The target is an ASCH domain-containing protein.

Target sequence: MKAITIWQPWAEFIAAGVKHNETRSWATKYRGPIAIHAAVKPIRQVVPLLSEKAFGLMVEKLEKASMANGELLTYFNYGEVIATAELVACHLITEEYLSTLPDTEKALGDYSLGRYAWELRNVKELPEPIKAKGQQGLWSWEA

Starting minibinder sequence: MAKRRKITKPRVRILRMSRSENGFDVKVRLIYRPDDPESEVREFTFSFRISRGNKEEQIDRVRRETRDLGDDVTEYAVDSVVQLYDLFF

In silico complex, binder last:
């Protein structure tokens, strides 16, 4: 199965079904099953880059974790495949494409003109995350 | 009909977390049961700030604010502050 490595909290946003596109500087012709791999990068290095919407969504996830058990450090998974999805389209980001997206989606990625949005559907969270060493780009993962 | 909570140890609920100039302001609710097992569940709300270099100050503050709630409650509150601090710094 192909896999793509994504920084937290973005990987969790995809797994939870609130982020529907992954943006990249490069296009792909691949369509089909794709594994969502959460990078090892600690969230403390990513928080300064978050939009207010992305920060608010992260806080909502922390609130849910605190309500369930009050233990917060185990909330984010790192260095693991956390979900599978279907890669159904790859869109060049033009002004016309952006006009089709809700503002909430645009707040959850780098939608600079000339980049590509990889459209994901049928996201399924894994019941237990699977440890995997991430690689750059679209890489082959043995499930 | 309200369902009676089954808690055997204190829990923390994040009520609010927001960015500020040099860190994060956090408001939490402790949910705990006094030492008497027949006592009702109680709640205690407190606030703290996560910023670079203030970890021990916030731990000391939390210990002072929670000292009358019981040692187990205080220790859990301190652990929760440490967990949140380490998540961001």
């Amino acid at each position: 199965m192909k896999a793509i490595t994504i920084w937290q909290p973005w990987a969790e946003f995809i797994a939870a079904g609130v982020k529907h596109n992954e943006t990249r500087s490069w296009a792909t012709k691949y369509r089909g099953p794709i594994a969502i791999h959460a990078a090892v990068k600690p969230i403390r290095q990513v928080v300064p880059l978050l939009s207010e919407k992305a920060f608010g969504l992260m806080v909502e996830k922390l609130e849910k974790a605190s309500m369930a058990n009050g233990e917060l450090l185990t909330y984010f998974n790192y260095g693991e495949v956390i979900a599978t999805a279907e890669l159904v389209a790859c869109h060049l980001i033009t002004e016309e494409y952006l006009s089709t997206l809700p503002d909430t989606e645009k707040a959850l990625g780098d939608y600079s003109l000339g980049r590509y949005a990889w459209e994901l559907r049928n996201v399924k969270e894994l019941p237990e995350p699977i440890k995997a060493k991430g690689q750059q780009g679209l890489w082959s993962w043995e499930a | 009909m309200a369902k009676r909570r089954k808690i055997t140890k204190p829990r923390v609920r994040i009520l609010r977390m927001s960015r500020s100039e040099n860190g994060f302001d956090v408001k939490v609710r402790l949910i705990y049961r006094p030492d008497d097992p027949e006592s009702e569940v109680r709640e205690f709300t407190f606030s703290f700030r996560i910023s670079r270099g203030n970890k021990e100050e916030q731990i000391d503050r939390v210990r002072r604010e929670t000292r009358d709630l019981g040692d187990d409650v205080t220790e859990y509150a301190v652990d929760s502050v440490v967990q949140l601090y380490d998540l961001f710094f």

All structures and effects described here are computed predictions, judged at the binding interface, and none has been measured.

What does Phe88Leu do to the starting binder? Phe88, in the binder's second helix, rests against the target's Val47 and Met58.

Prediction: The edit is expected to help, and this design becomes the parent, the best so far and the basis for further edits. Leu88 only grazes the target's Arg44 and Met58, while binder Gln83 gains contact with target Leu72 and binder Ile14 loses it. A smaller hydrophobic side chain may let the helix settle more comfortably.

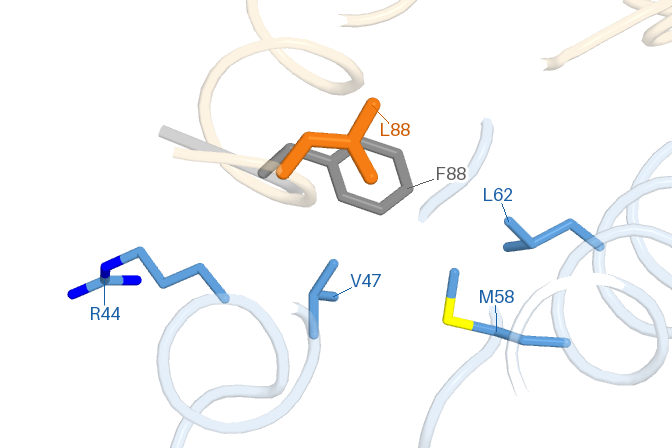
Phe88Leu beside target Arg44, Val47, Met58 and Leu62, with the old side chain gray, the new one orange and target residues blue. Dashes in these pictures mark polar contacts in a single prediction; the description keeps to bonds found in a majority of the models.

What about Leu88Asp, which puts a negative charge where the parent's leucine brushes target Arg44 and Met58?

Prediction: This is expected to hurt badly, and Leu88 stays. No reliable bound arrangement emerges. Despite the nearby arginine, the site is probably too hydrophobic to repay the cost of stripping water from a carboxylate.

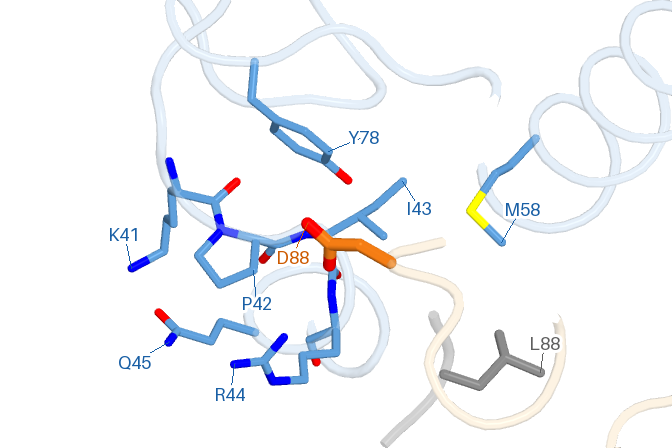
Leu88Asp laid onto the parent's pose, near target Ile43, Arg44 and Met58.

How do Ile14Leu and Gln83Arg fare together? Ile14, on the binder's first strand, contacts target Leu62 and Glu63. Gln83, in the second helix, lies against target Leu72 and hydrogen-bonds to the backbone of Leu73.

Prediction: The pair is expected to help greatly and forms the new parent. Leu14 keeps the old contacts, reaches target Leu72 and makes a backbone hydrogen bond with Ser66. Arg83 forms a salt bridge with target Glu71 and bonds to the Leu72 backbone. Binder Val12 also trades its bond with target Ser66 for a backbone pairing with Gly70. Better packing and charge matching may both contribute to this firmer hold on the target's loop.

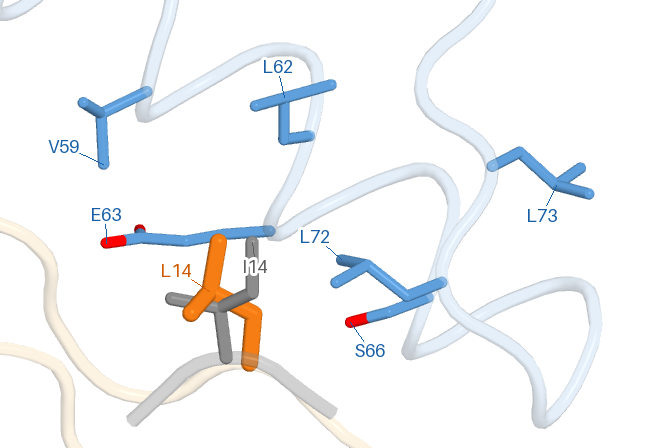
Ile14Leu among target Leu62, Glu63, Ser66 and Leu72.

What follows from Val12Leu, at the first-strand residue whose backbone pairs with target Gly70?

Prediction: It is expected to hurt considerably, so the parent keeps valine. Leu12 preserves the backbone bond and reaches target Leu72, but binder Ser80 loses its contact with that same leucine. The longer side chain may crowd the site, and leucine also favors strands less than valine does.

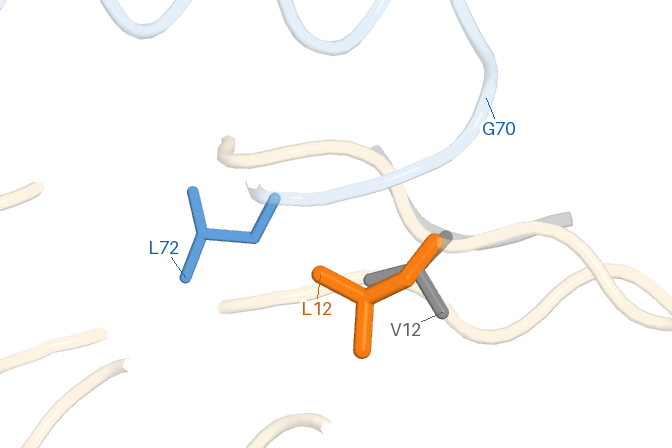
Val12Leu next to target Gly70 and Leu72.

Suppose Arg16Glu is combined with Arg83Gln? The binder's Arg16, on the first strand, just reaches target Glu63, while Arg83 holds Glu71 and the Leu72 backbone.

Prediction: Together they are expected to hurt, and both are dropped. Glu16 has no lasting partner, and Gln83 merely leans on target Leu73. The lost salt bridge is a plausible cause, though a new negative charge near target Glu63 could share the blame.

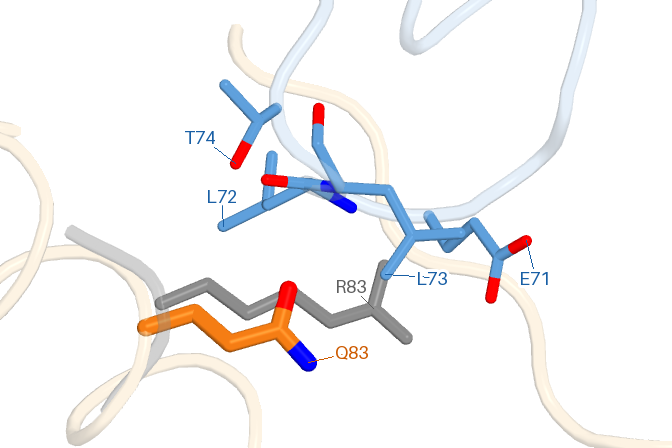
Arg83Gln alongside target Glu71, Leu72, Leu73 and Thr74.

What happens with Met17Leu and Asp79Arg? Met17, on the binder's first strand, sits against target Phe55 and Val59. Asp79, in the second helix, makes no consistent contact with the target.

Prediction: This design is expected to help and takes over as parent. Leu17 covers the same hydrophobic patch, and Arg79 adds a salt bridge to target Glu71. Binder Tyr76 now meets Glu71 too, and binder Leu87 gains a backbone bond with target Arg44. Replacing an acid with a base near Glu71 makes electrostatic sense, and leucine has less flexibility to lose than methionine, but their shares cannot be separated.

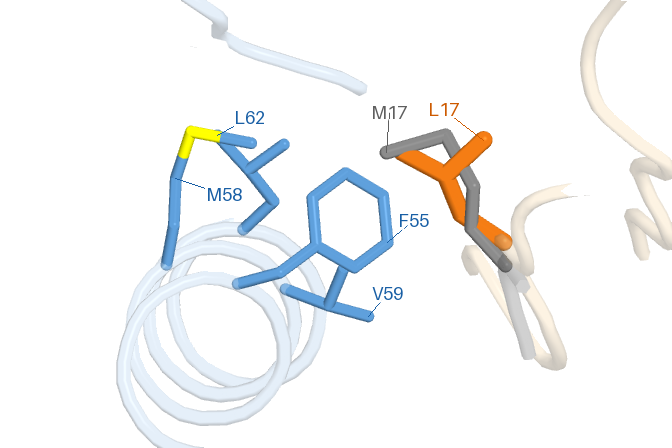
Met17Leu facing target Phe55, Met58, Val59 and Leu62.

How does Leu17Gln affect the binder, given that Leu17 covers target Phe55 and Val59?

Prediction: Expect it to hurt severely; the parent is unchanged. The binder can no longer be placed on the target with confidence. Glutamine is close to methionine in size, so the likely trouble is its polar amide, which this oily patch cannot satisfy.

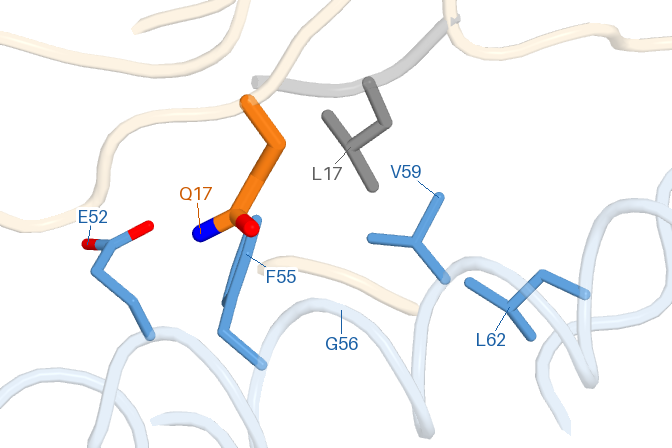
Leu17Gln superimposed on the parent's pose, near target Phe55, Val59 and Leu62.

And Tyr76Leu, which replaces a ring in the binder's second helix that lies against target Glu71?

Prediction: Little change is expected, and Tyr76 is retained. Leu76 skims target Gly70 and Glu71, while binder Val12 picks up contact with Glu71. The ring appears dispensable.

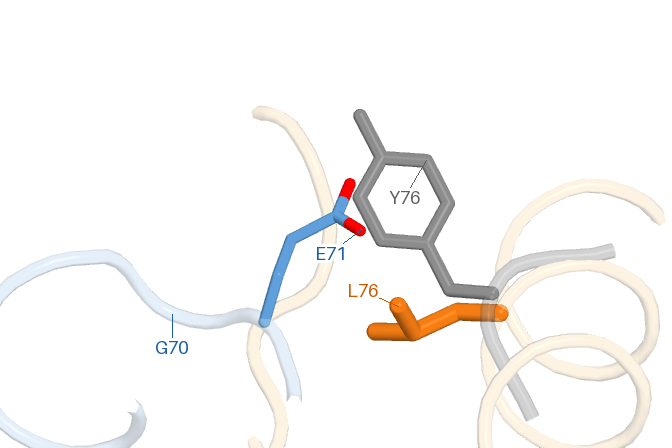
Tyr76Leu near target Gly70 and Glu71.

What comes of Arg13Thr with Leu87Ser? Arg13, on the binder's first strand, contacts target Met67. Leu87, near the end of the second helix, nestles against target Ile43, Thr74 and Phe76 and shares a backbone bond with Arg44.

Prediction: The combination is expected to hurt and is set aside. Thr13 keeps Met67 and adds Ser66, but Ser87 gives up the leucine's partners and touches only Leu73. Binder Leu14 also loses target Leu72. A small polar serine probably leaves the hydrophobic site underfilled, although this design does not isolate that edit.

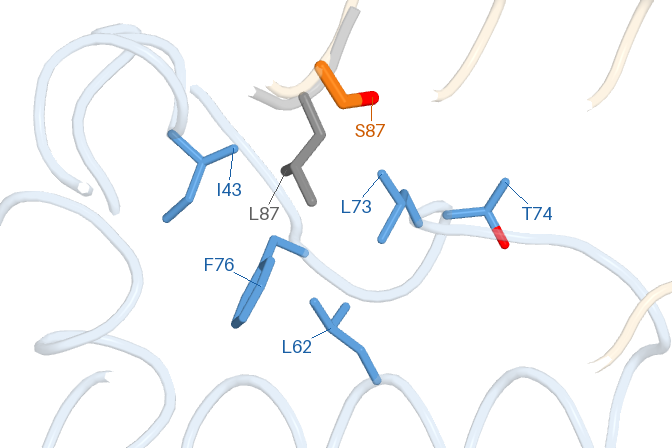
Leu87Ser with target Ile43, Leu73, Thr74 and Phe76.

What is the effect of Glu21Gly, in a binder loop where the glutamate has no regular target partner?

Prediction: It is expected to be neutral and is not carried forward. Gly21 makes no steady contact either, so the interface probably asks little of this position.

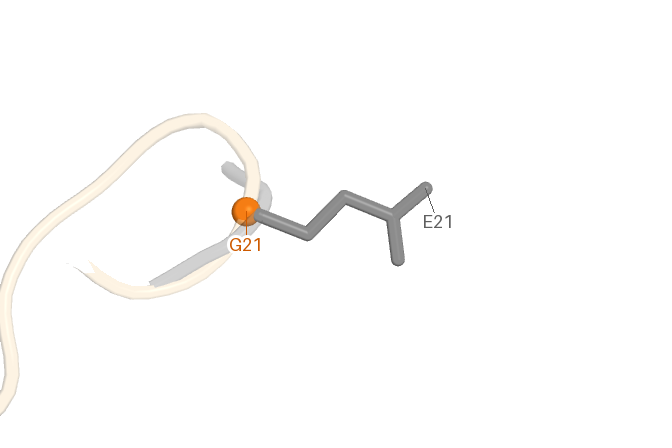
Glu21Gly, with no target residue close enough to show.

How does the binder respond to Leu14Asn and Leu17Gly on its first strand? Leu14 lies among target Leu62, Glu63 and Leu72, with a backbone bond to Ser66, and Leu17 covers Phe55 and Val59.

Prediction: These edits are expected to hurt a great deal, and both leucines stay. Asn14 offers only a hydrogen bond to Glu63, and Gly17 hardly reaches its patch. Binder Arg19 loses its salt bridge with target Glu52, and binder Leu87 loses Ile43. Removing this much hydrophobic surface seems to unseat the strand, and glycine may also weaken it.

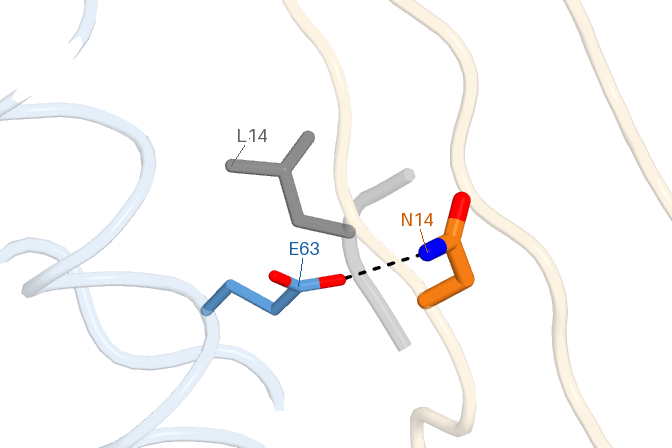
Leu14Asn near target Glu63, with the parent laid onto the new pose.

What about Leu15Val, where the binder's first strand makes glancing contact with target Glu63?

Prediction: No real difference is expected, so the parent stands. Val15 touches Glu63 just as lightly, suggesting that neither side chain contributes much to the interface.

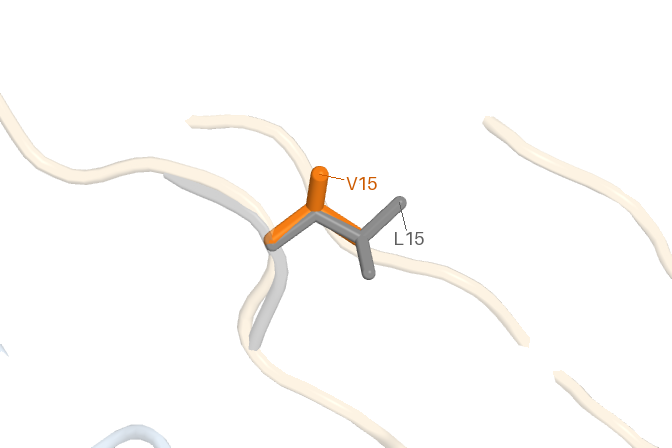
Leu15Val, with no target residue near enough to draw.

What does Arg63Glu do in the binder's first helix, where the arginine has no sustained target contact?

Prediction: The charge reversal is expected to leave things much as they are, and it is not adopted. The new glutamate also finds no partner, so charge here probably matters little to the target.

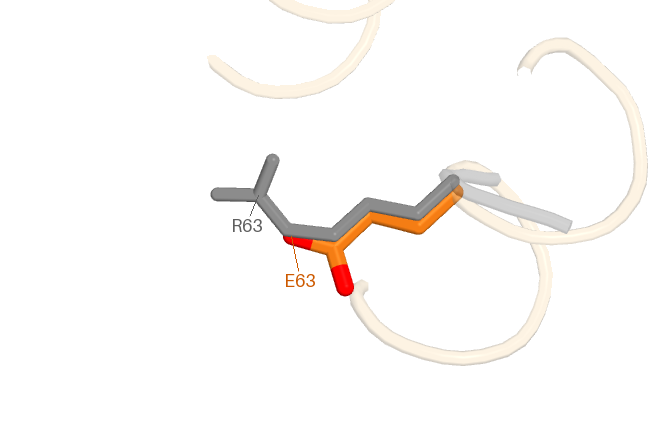
The binder's Arg63Glu edit, with no target residue in range.

How does Arg11His fare, at a first-strand position that rests on target Gly70?

Prediction: It is expected neither to help nor to hurt, and Arg11 remains. Histidine keeps the Gly70 contact, which evidently does not require arginine's length or full positive charge.

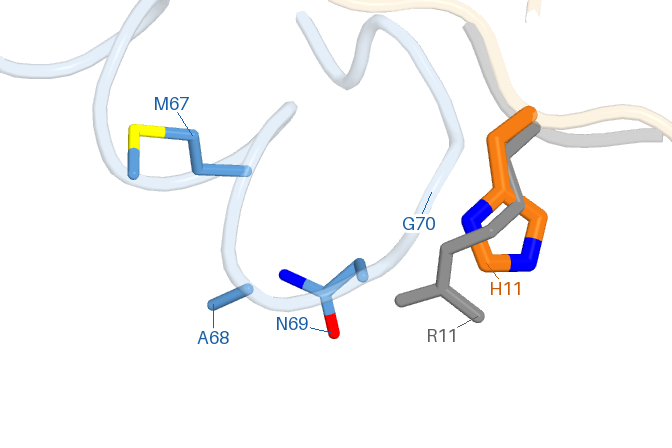
Arg11His beside target Met67, Ala68, Asn69 and Gly70.

What if Arg11Gln is paired with Glu21Gly? The parent's Arg11 touches target Gly70, and its Glu21 has no steady target contact.

Prediction: This design is expected to hurt substantially and is discarded. Gln11 still meets Gly70, and Gly21 remains free. Yet the binder's second helix loses the Arg79 salt bridge to target Glu71, the Arg83 bond to Leu72 and the Leu87 bond to Arg44. Glu21Gly was neutral alone, which points to Gln11 or the combination, but the local contacts do not explain these losses.

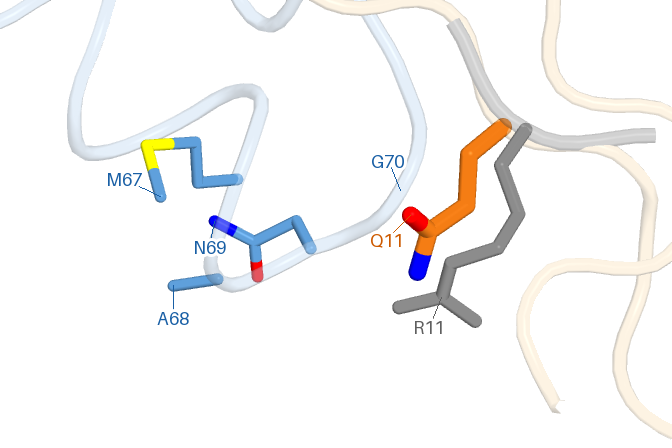
Arg11Gln close to target Met67, Ala68, Asn69 and Gly70.

What do Leu84Phe and Leu88Tyr do in the binder's second helix? Leu84 presses on target Leu72, and Leu88 lightly touches Arg44, Val47 and Met58.

Prediction: They are expected to hurt heavily, so the parent keeps its leucines. No trustworthy complex is obtained. The rings may overfill the space between helix and target, consistent with the earlier preference for leucine over phenylalanine at position 88, though either edit could be responsible.

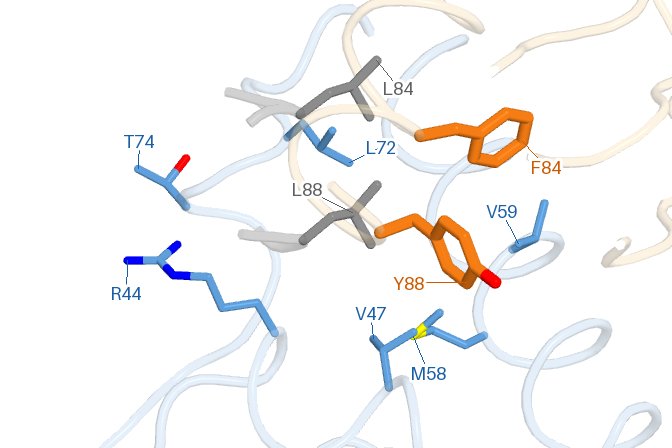
Leu84Phe and Leu88Tyr near target Arg44, Val47, Met58 and Leu72.

And Arg13Ile, at the first-strand residue lying against target Met67?

Prediction: The expected effect is negligible, and the edit is left out. Ile13 maintains the Met67 contact, though binder Tyr76 slips away from target Glu71. Arginine probably serves here through its hydrocarbon stem, which isoleucine can replace.

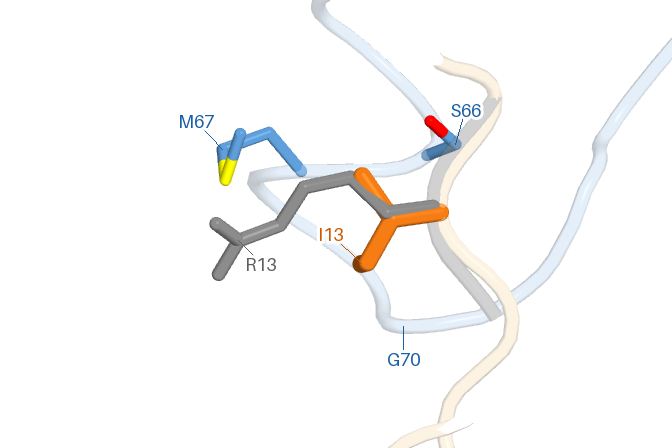
Arg13Ile next to target Ser66, Met67 and Gly70.

What results from Leu87Ile? The binder's Leu87 fits against target Ile43, Thr74 and Phe76 and has a backbone bond to Arg44.

Prediction: This swap is expected to hurt, and leucine is kept. Ile87 preserves the backbone bond but exchanges the side-chain contacts for target Leu62. Since the two residues are equal in size and both hydrophobic, shape is the likely issue: isoleucine branches closer to the backbone and fills the site differently.

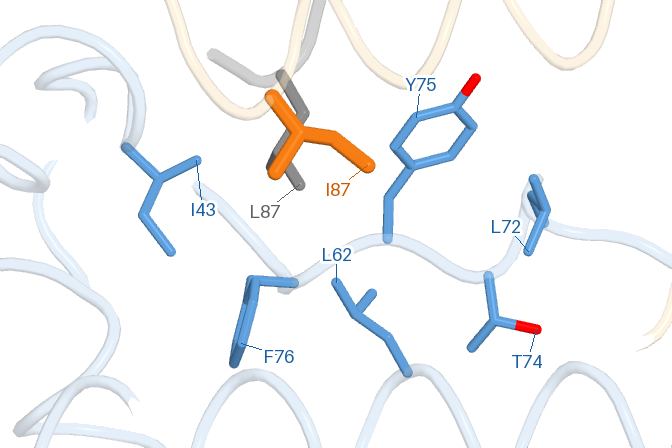
Leu87Ile among target Ile43, Leu62, Thr74 and Phe76.

How do Pro10Glu and Leu15Phe work together? Pro10, in the binder loop before the first strand, brushes target Gly70, and Leu15 brushes target Glu63.

Prediction: They are expected to hurt markedly, and neither is kept. Glu10 has no stable contact, while Phe15 settles on target Glu63 and Leu72. Binder Arg11 and Val12 both lose Gly70, and binder Leu14 loses target Leu62. The strand appears to shift, perhaps to accommodate the ring or because proline no longer restrains the loop.

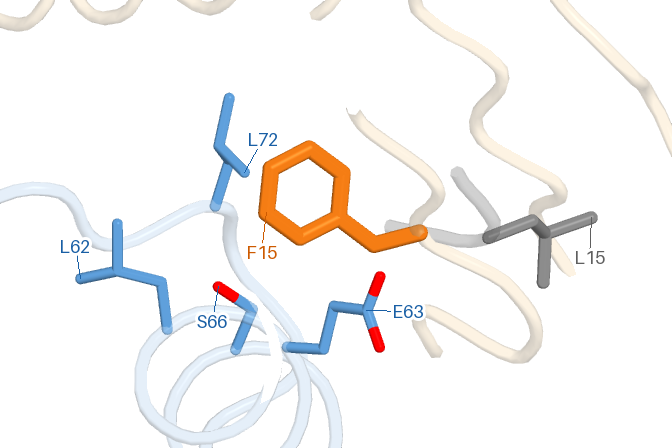
Leu15Phe with target Leu62, Glu63, Ser66 and Leu72.

The best design overall carries Ile14Leu, Met17Leu, Asp79Arg, Gln83Arg and Phe88Leu. It is expected to bind much better than the starting design, and its interface is modelled with confidence.

Final sequence: MAKRRKITKPRVRLLRLSRSENGFDVKVRLIYRPDDPESEVREFTFSFRISRGNKEEQIDRVRRETRDLGDDVTEYAVRSVVRLYDLLF

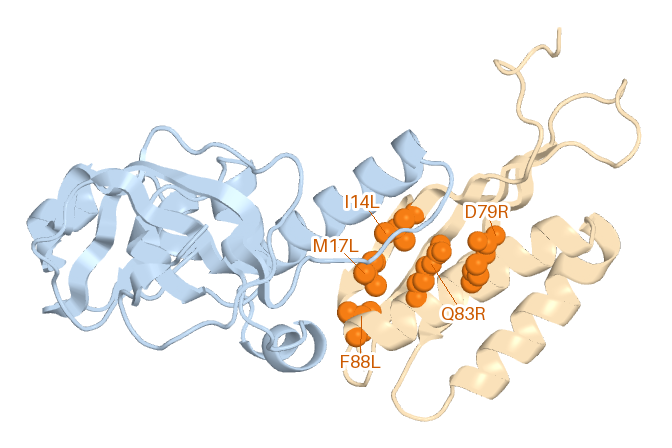
The final complex, with the target pale blue, the binder pale orange and side chains that differ from the start as orange spheres.

For this target, the predictions favor well-fitted hydrophobic side chains on the binder's first strand and second helix. Leu14 meets target Leu62 and Leu72, Leu17 covers Phe55 and Val59, Leu84 rests on Leu72, and Leu87 fits against Ile43, Thr74 and Phe76. Position 88 does best with leucine among the residues tried, and position 12 prefers valine to leucine beside its backbone bond to target Gly70.

Around this core, the favored designs offer positive charge to the target's acids, with binder Arg79 and Arg83 pairing with Glu71. Binder Arg19 pairs with target Glu52, and binder Phe24 contacts Val47 and Phe55, though neither was edited. Binder positions 13, 21, 63 and 76 tolerate the single edits tried, while 11 and 15 accept histidine and valine but warrant care.

The predictions argue against polar or charged side chains at the hydrophobic positions, added bulk at 12 or at 84 and 88 together, isoleucine at 87, and edits that loosen the binder's hold on the target's loop from Gly70 to Leu72.